A nanobody against a YunC family protein from Desulfonatronospira sp.

The surface this nanobody covers lies mostly in the C-terminal part of the target, a YunC family protein from Desulfonatronospira sp. It is a mix of short helices and loops, with a cluster of acidic side chains, a loop offering backbone hydrogen bonds, and some methionine and leucine to pack against. All structures and binding effects here are computed, and none is measured.

Target, possibly one domain of the full protein: MEECGQVIIDGKTYRYVDFPTPRTKLLVIRGGKGILGCGYFNMSVAEKIDEALAIVRGVQSVEDMLEAEVRKVSPAARELGVTPGMTGRQAMQLMA

Starting nanobody: QVQLQESGGGLVQPGGSLRLSCAASGSTSSIRNMGWYRQVPGKERELVATINSDDETGFADSARGRFTISRGNAKNTVYLQMNNLKPEDTAVYYCWSLGRGRLSSATWGQGTQVTVSS

Predicted complex (target, then binder):
């Protein structure tokens, strides 16, 4: 039942969603300035609404997301210093 | 597999500058991202700056505008130029690197002390 929760990243608490789909999971961690999303997230939408979005792939848990490599970064997230190739943990610290 | 060696730390007065270096050795062809963290005793490490294989850079708010990060000619060395240093920048600075894999794995250096005081 608990498909929403909290994770502590370097001493700060963030909310997340871990919602199972028939094939995989919908995962997102909410920061103060932006979000770390799984592969289901649409970068074009983030661009249109000026959302700071970083996307990781191949993840099955919030812990996976923090260790995974960021693959795509929206313009708003780039302004916060988020770049492809960093970990999800690093992206969350920049979007705190 | 990858070893990181930091250098360039020391004592500097407020407003001064330091340049930290991080040299990577070993299986360096696997490195995808590098950068710097810092740690004040009794606190968790905090991200300072990152640089990816395309030389795109990222900075924490505390560093933005004062610090720059660059890559050396050999691509296995990363520099952190720290300008207008403040007492709150006093910390142990750690180089880190991120390699390839199913999930990313990080390697850390031993740390170099930066002390900003009069």
């Amino acid at each position: 039942m608990e498909e929403c929760g909290q994770v502590i990243i370097d001493g700060k608490t963030y909310r997340y969603v871990d919602f199972p789909t028939p094939r995989t999971k919908l995962l997102v961690i909410r920061g103060g300035k932006g979000i770390l999303g799984c592969g289901y997230f649409n970068m074009s939408v983030a661009e249109k609404i000026d959302e700071a979005l970083a996307i990781v792939r191949g993840v099955q848990s919030v812990e996976d997301m923090l260790e995974a490599e960021v693959r795509k970064v929206s313009p708003a997230a780039r302004e916060l210093g988020v770049t492809p190739g960093m970990t999800g943990r690093q992206a969350m610290q920049l979007m705190a | 597999q990858v070893q990181l060696q930091e250098s360039g730390g020391g004592l500097v007065q407020p407003g001064g500058s330091l340049r930290l270096s991080c040299a990577a050795s070993g299986s360096t062809s696997s490195i995808r991202n590098m950068g710097w963290y810092r740690q004040v005793p009794g606190k968790e490490r905090e991200l300072v700056a990152t640089i990816n294989s395309d030389d795109e850079t990222g900075f924490a708010d505390s560093a933005r505008g004062r610090f720059t990060i660059s890559r050396g000619n050999a691509k296995n060395t990363v520099y952190l130029q720290m300008n207008n240093l403040k007492p709150e920048d006093t910390a142990v600075y750690y180089c880190w690197s991120l390699g390839r894999g199913r999930l990313s794995s990080a390697t850390w250096g031993q740390g170099t002390q930066v002390t900003v005081s009069s």

Numbering runs sequentially along each chain, with no antibody scheme. At the start, the binder's CDR1 and CDR2 meet the target's Glu69, Arg78 and the loop from Thr83 to Met86. CDR3 reaches the target's Glu67, Met86, Thr87 and Gln90, while framework residues lie against Gln90 and Leu94. Each mutant is built on, and compared with, the best design so far, which I call the current lead. Replacements are always in the binder.

1. Glu56 to Asn, in CDR2. Predicted affinity is lower, so the starting design remains the current lead. Glu56 forms a salt bridge with the target's Arg78 and packs against its Thr83. The mutant has no reliable pose from which to read new contacts. Asn is both neutral and one carbon shorter, so the cost could come from lost charge, lost reach or both.

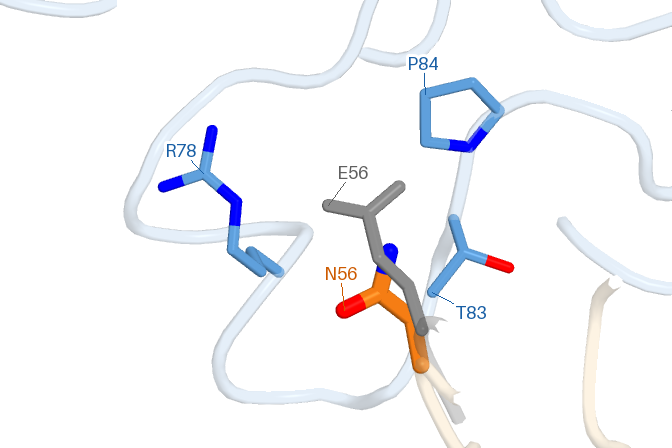
Glu56 to Asn near Arg78, Thr83 and Pro84, with the old side chain in gray, the new one in orange and target residues in blue. Throughout, dashed lines are the polar contacts of just the one model drawn; some don't hold up in repeat predictions, and the text doesn't count them.

2. Gly58 to Asp, in CDR2. This replacement is predicted to be very harmful and is dropped. The binder's Gly58 only grazes the target's Gly81, and with Asp the complex cannot be placed with confidence. A glycine with so little contact can still matter, because having no side chain lets two surfaces approach closely. A carboxylate here may be both crowded and cut off from water.

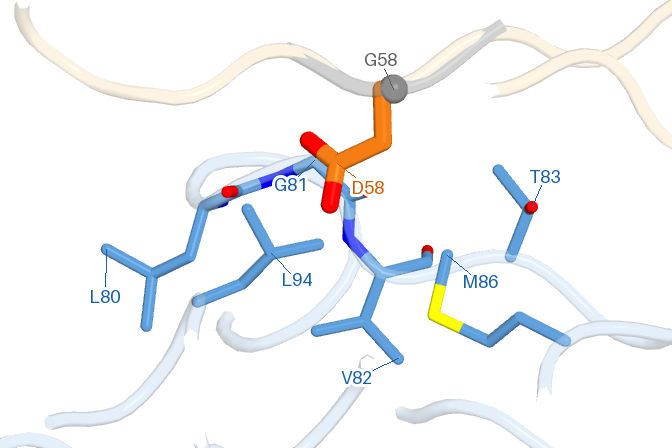
Gly58 to Asp, overlaid on the earlier design's pose, with the target's Gly81, Thr83 and Met86 among the residues shown.

3. Leu98 to Thr, in CDR3. The mutant falls behind the current lead in predicted affinity. Leu98 packs against the target's Met86 and Thr87, whereas the Thr version gives no trustworthy arrangement. Thr is shorter, more polar and branched next to the backbone, so it probably cannot supply the same nonpolar contact.

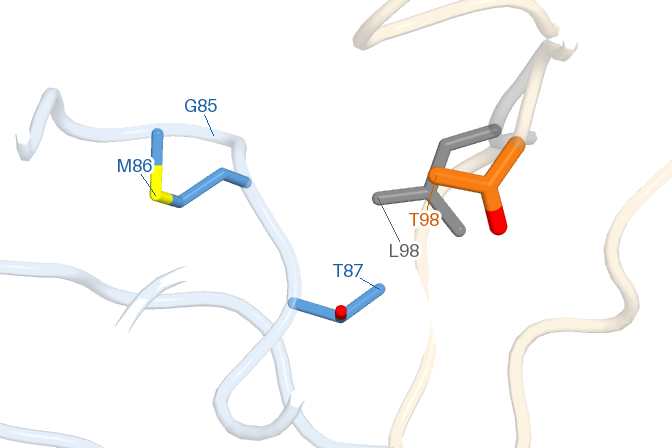
Leu98 to Thr beside the target's Gly85, Met86 and Thr87.

4. Asn52 to Asp and Gly58 to Val in CDR2, with Leu98 to Val and Leu103 to Gly in CDR3. Predicted affinity is much lower, and all four are discarded. In the current lead, Asn52 hydrogen bonds to the backbone of the target's Pro84, and Leu103 brushes its Asp64 and Glu67. The mutant's pose is uncertain. Asp cannot donate a side-chain hydrogen bond as Asn does, Val58 adds bulk and Val98 loses reach, but the blame cannot be divided among the replacements.

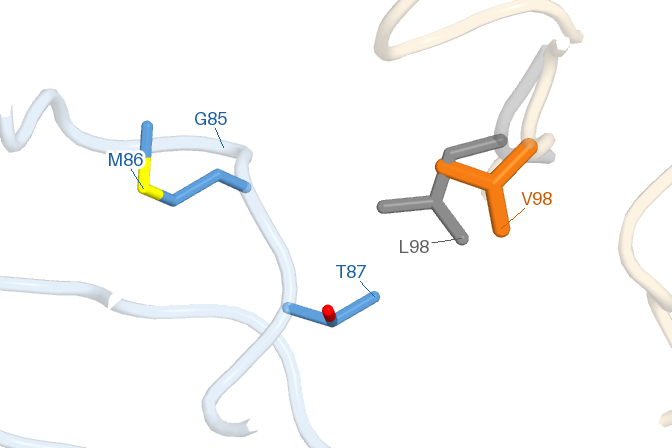
Leu98 to Val, overlaid on the earlier design's pose, near the target's Gly85, Met86 and Thr87.

5. Gly58 to Ser. The replacement is predicted to be harmful, so Gly stays. Where Gly lightly touches the target's Gly81, Ser leaves no dependable pose. Ser is small and neutral, which suggests that charge is not the whole problem with Asp. Either space is very tight or the backbone needs glycine's flexibility.

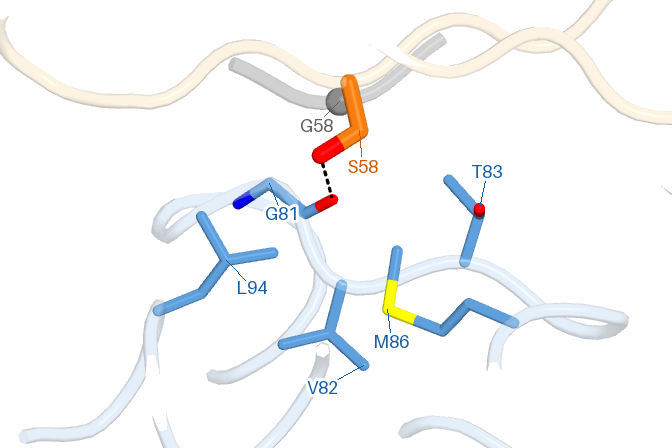
Gly58 to Ser, shown with the target's Gly81, Val82, Thr83, Met86 and Leu94.

6. Phe59 to Leu, in CDR2. Predicted affinity is higher, and this mutant becomes the current lead. Phe59 makes only glancing contact with the target's Leu80, Gly81 and Leu94, and Leu keeps the first two. With no new interaction, the contacts do not explain the gain. A smaller hydrophobic side chain may simply sit more comfortably at this edge of the interface.

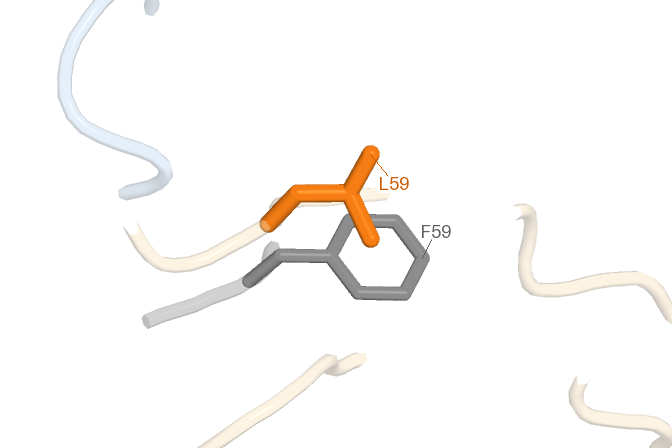
Phe59 to Leu, with no target residue near enough to be drawn.

7. Arg32 to Ile in CDR1, with Leu59 back to Phe. Together these are predicted to be harmful, and neither is kept. Arg32 packs against the target's Glu69, forms a salt bridge with it and hydrogen bonds to the backbone of Gly85. Ile retains only the packing, while Phe59 again just skims the target. Losing two polar contacts is a plausible cost, but undoing the previous gain could also account for the result.

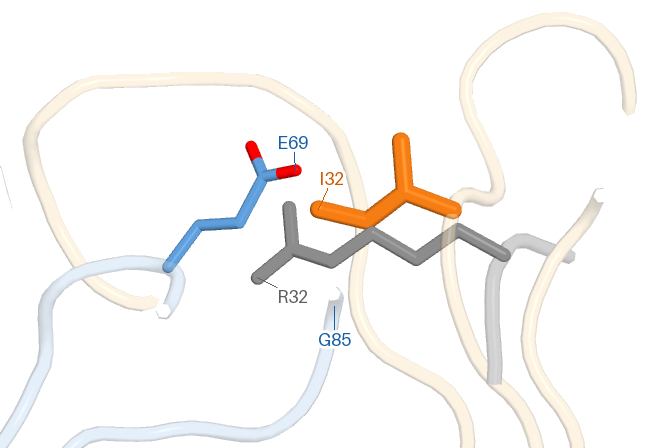
Arg32 to Ile next to the target's Glu69 and Gly85.

8. Gly58 to His. Predicted affinity drops sharply, leaving the current lead in place. The faint contact with the target's Gly81 gives way to a complex with no convincing pose. An imidazole ring needs far more room than Ser, and its larger penalty fits the idea of a narrow gap.

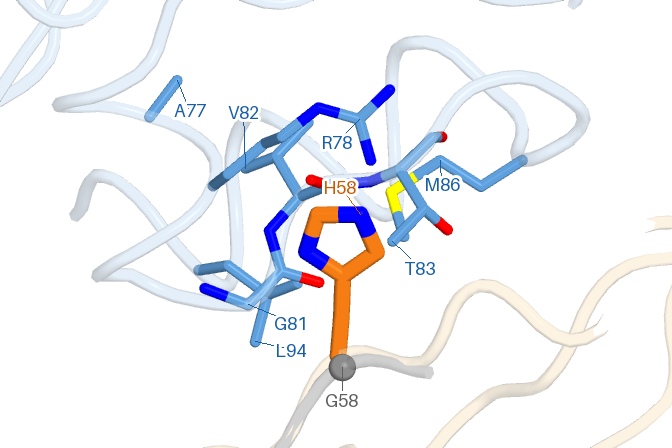
Gly58 to His, overlaid on the earlier design's pose, with the target's Arg78, Gly81, Thr83 and Met86 among the residues shown.

9. Thr50 to Val and Leu59 to Ile, both in CDR2. The pair is predicted to be very harmful and is set aside. Thr50 packs against the target's Met86, and Leu59 grazes Leu80 and Gly81, but the mutant cannot be positioned reliably. Val has nearly the shape of Thr without the hydroxyl, and Ile moves Leu's branch closer to the backbone. Both look conservative, and this mutant cannot tell us which matters.

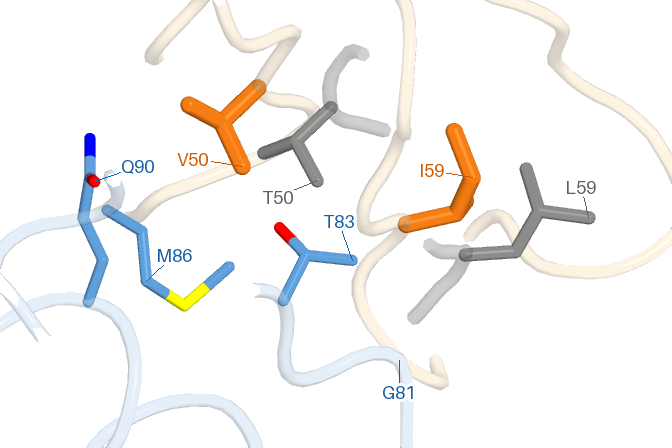
Thr50 to Val and Leu59 to Ile, with the target's Gly81, Thr83, Met86 and Gln90.

10. Leu98 to Pro. Predicted affinity is far lower, so Leu remains. In the current lead it packs against the target's Thr87, while the Pro mutant has no well-defined pose. Pro shortens the side chain, removes a backbone NH and restricts the backbone, so it may distort the start of CDR3 as well as lose the packing.

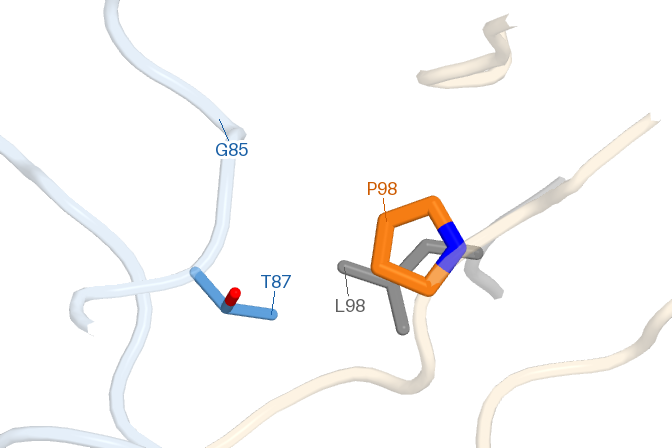
Leu98 to Pro near the target's Gly85 and Thr87.

11. Thr50 to Ser and Glu56 to Gln in CDR2, with Trp96 to Phe and Gly99 to Thr in CDR3. Predicted affinity is much higher, and all four pass into the current lead. Ser50 and Phe96 touch the target's Met86 and Gln90 more lightly than their predecessors, and position 99 has no steady contact before or after. Gln56 loses the Arg78 salt bridge but keeps the Thr83 packing. Elsewhere, the binder's Leu47 and Thr57 gain backbone hydrogen bonds with the target's Gln93 and Arg78, respectively, while Arg32 loses its Glu69 packing and Gly85 hydrogen bond. Smaller side chains may let the binder settle differently, though no single replacement can be credited. The salt bridge is dispensable in this combination, hinting that Asn56 suffers from being short.

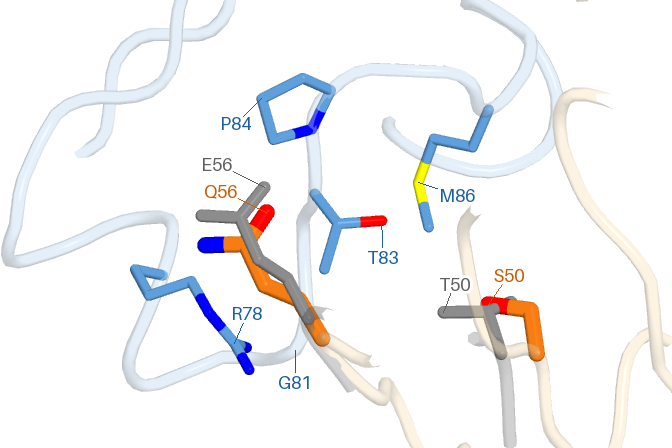
Glu56 to Gln and Thr50 to Ser, with the target's Arg78, Gly81, Thr83, Pro84 and Met86.

12. Gly58 to Asp, now on the updated current lead. It is again predicted to be very harmful and is not kept. Gly58 still grazes the target's Gly81, and Asp still gives no credible pose. The nearby replacements at 50, 56 and 59 do not seem to have made room for it.

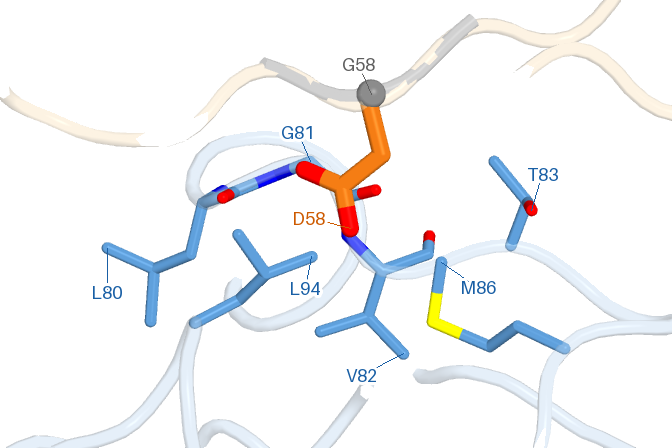
Gly58 to Asp, overlaid on the earlier design's pose, near the target's Leu80, Gly81, Thr83 and Met86.

13. Ala106 to Pro, in CDR3. This is predicted to be helpful, and the mutant takes over as the current lead. Neither residue makes steady contact with the target. However, the binder's Arg32 regains its Glu69 packing and Gly85 hydrogen bond, and Leu103 now packs against the target's Glu67. The effect is presumably indirect, with proline holding CDR3 in a shape that suits the surface.

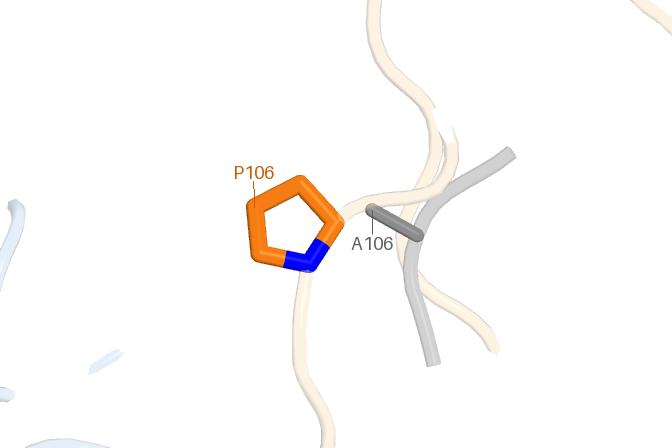
Ala106 to Pro, which has no target residue close enough to show.

14. Arg102 to Asp, in CDR3. Predicted affinity is much lower, so Arg is retained. Arg102 forms a salt bridge with the target's Asp64 and a hydrogen bond to the backbone of the target's own Gly58. Asp makes no lasting contact. The binder's Leu103 and Ser104 pick up packing on the target's Glu69 and Glu67, but Leu103 loses Asp64, and Arg32 loses the contacts it just regained. A short, negative side chain facing an acidic patch is the likely problem.

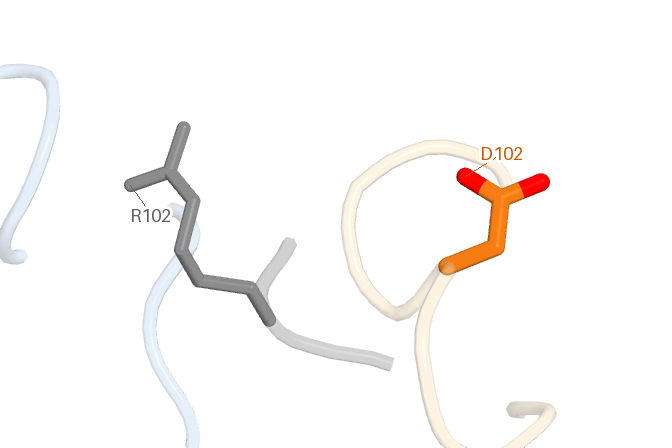
Arg102 to Asp, with the old binder overlaid on the new pose and no target residue near enough to be drawn.

15. Arg32 to His in CDR1, with Thr57 to Ile in CDR2. The combination is predicted to be harmful, and the current lead stands. His keeps Arg's packing on the target's Glu69 and Gly85 and its Gly85 hydrogen bond, and Ile57 keeps the backbone hydrogen bond with Arg78. The binder even gains contacts, including a salt bridge from its Arg100 to Glu69. The contacts therefore do not explain the loss. Placing a mostly neutral His near an acidic surface might contribute, as might Ile57.

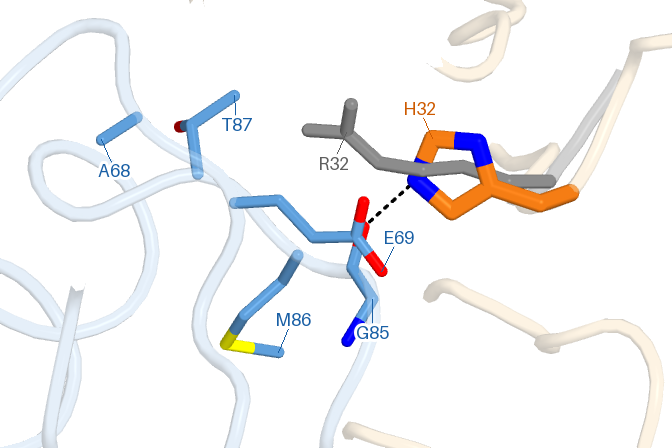
Arg32 to His, with the target's Ala68, Glu69, Gly85, Met86 and Thr87.

16. Arg32 to Lys and Asn33 to Ser in CDR1, with Leu103 to Trp and Ser105 to Gly in CDR3. Predicted affinity falls steeply, and none is carried forward. Lys32 makes a salt bridge with the target's Glu69 but lacks Arg's packing and Gly85 hydrogen bond. Position 33 trades packing on Gly85 for a hydrogen bond to its backbone. Trp103 keeps the target's Glu67 and Ala68 but leaves Asp64 for Glu69 and Thr87, and Gly105 loses a light touch on Glu67. The backbone-to-backbone hydrogen bond between the binder's Ser104 and Glu67 also disappears. The bulky Trp may displace CDR3, but any of the four could be responsible.

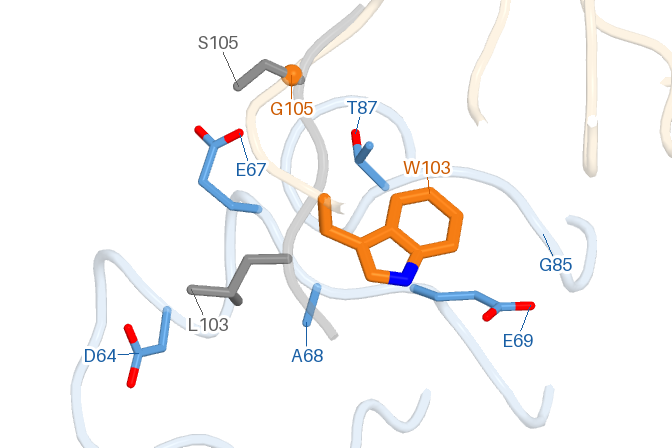
Leu103 to Trp and Ser105 to Gly, with the target's Asp64, Glu67, Ala68, Glu69, Gly85 and Thr87.

17. Leu59 to Ile in CDR2, with Ser104 to Met in CDR3. Predicted affinity is higher, making this the current lead. Ile59 skims the target's Leu80, Gly81 and Leu94 just as Leu does. Met104 preserves the backbone hydrogen bond with the target's Glu67 and adds packing on Glu69 and Thr87, although the binder's Arg32 loses its Gly85 hydrogen bond. The added packing is an appealing explanation, but Met is never tested alone. Ile59 is tolerated here, which casts suspicion on Val50 in mutant 9, though the background differs.

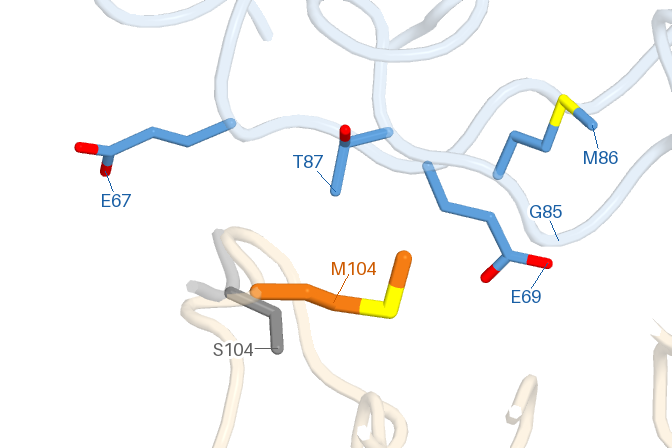
Ser104 to Met, with the target's Glu67, Glu69, Gly85, Met86 and Thr87.

That last mutant is the best design overall, with a confidently modelled interface and much higher predicted affinity than the start. It carries Thr50 to Ser, Glu56 to Gln, Phe59 to Ile, Trp96 to Phe, Gly99 to Thr, Ser104 to Met and Ala106 to Pro.

Final nanobody: QVQLQESGGGLVQPGGSLRLSCAASGSTSSIRNMGWYRQVPGKERELVASINSDDQTGIADSARGRFTISRGNAKNTVYLQMNNLKPEDTAVYYCFSLTRGRLMSPTWGQGTQVTVSS

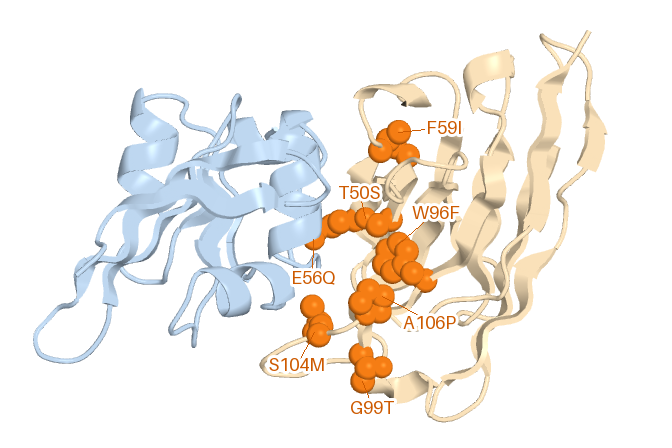
The whole final complex, with the target in pale blue, the binder in pale orange and side chains that differ from the start as orange spheres.

So what does this target want? At its acidic patch, the predictions favor long, positive side chains: binder Arg102 against target Asp64, and probably Arg32 against Glu69, although position 32 never changes alone. Between them, they favor Leu103 and Met104 lying along the target's surface, with the backbone hydrogen bond to Glu67 intact and Pro106 apparently supporting the loop.

Along the target's Thr83 to Thr87 loop, the favored design has Leu98 for nonpolar packing, a side chain as long as Gln at 56, and a small hydroxyl-bearing residue at 50. Binder Asn33 and Asn52 hydrogen bond to this loop's backbone. Binder Tyr37, Leu47 and Phe96 cover the target's Gln90 helix, though their individual contributions are untested, and an aliphatic residue is preferred over Phe at 59.

The predictions argue against every side chain tried in place of the binder's Gly58, against Asp at 102, Asn at 56, and Thr or Pro at 98. They also caution against judging a design by added contacts alone, since some mutants gain contacts while losing predicted affinity.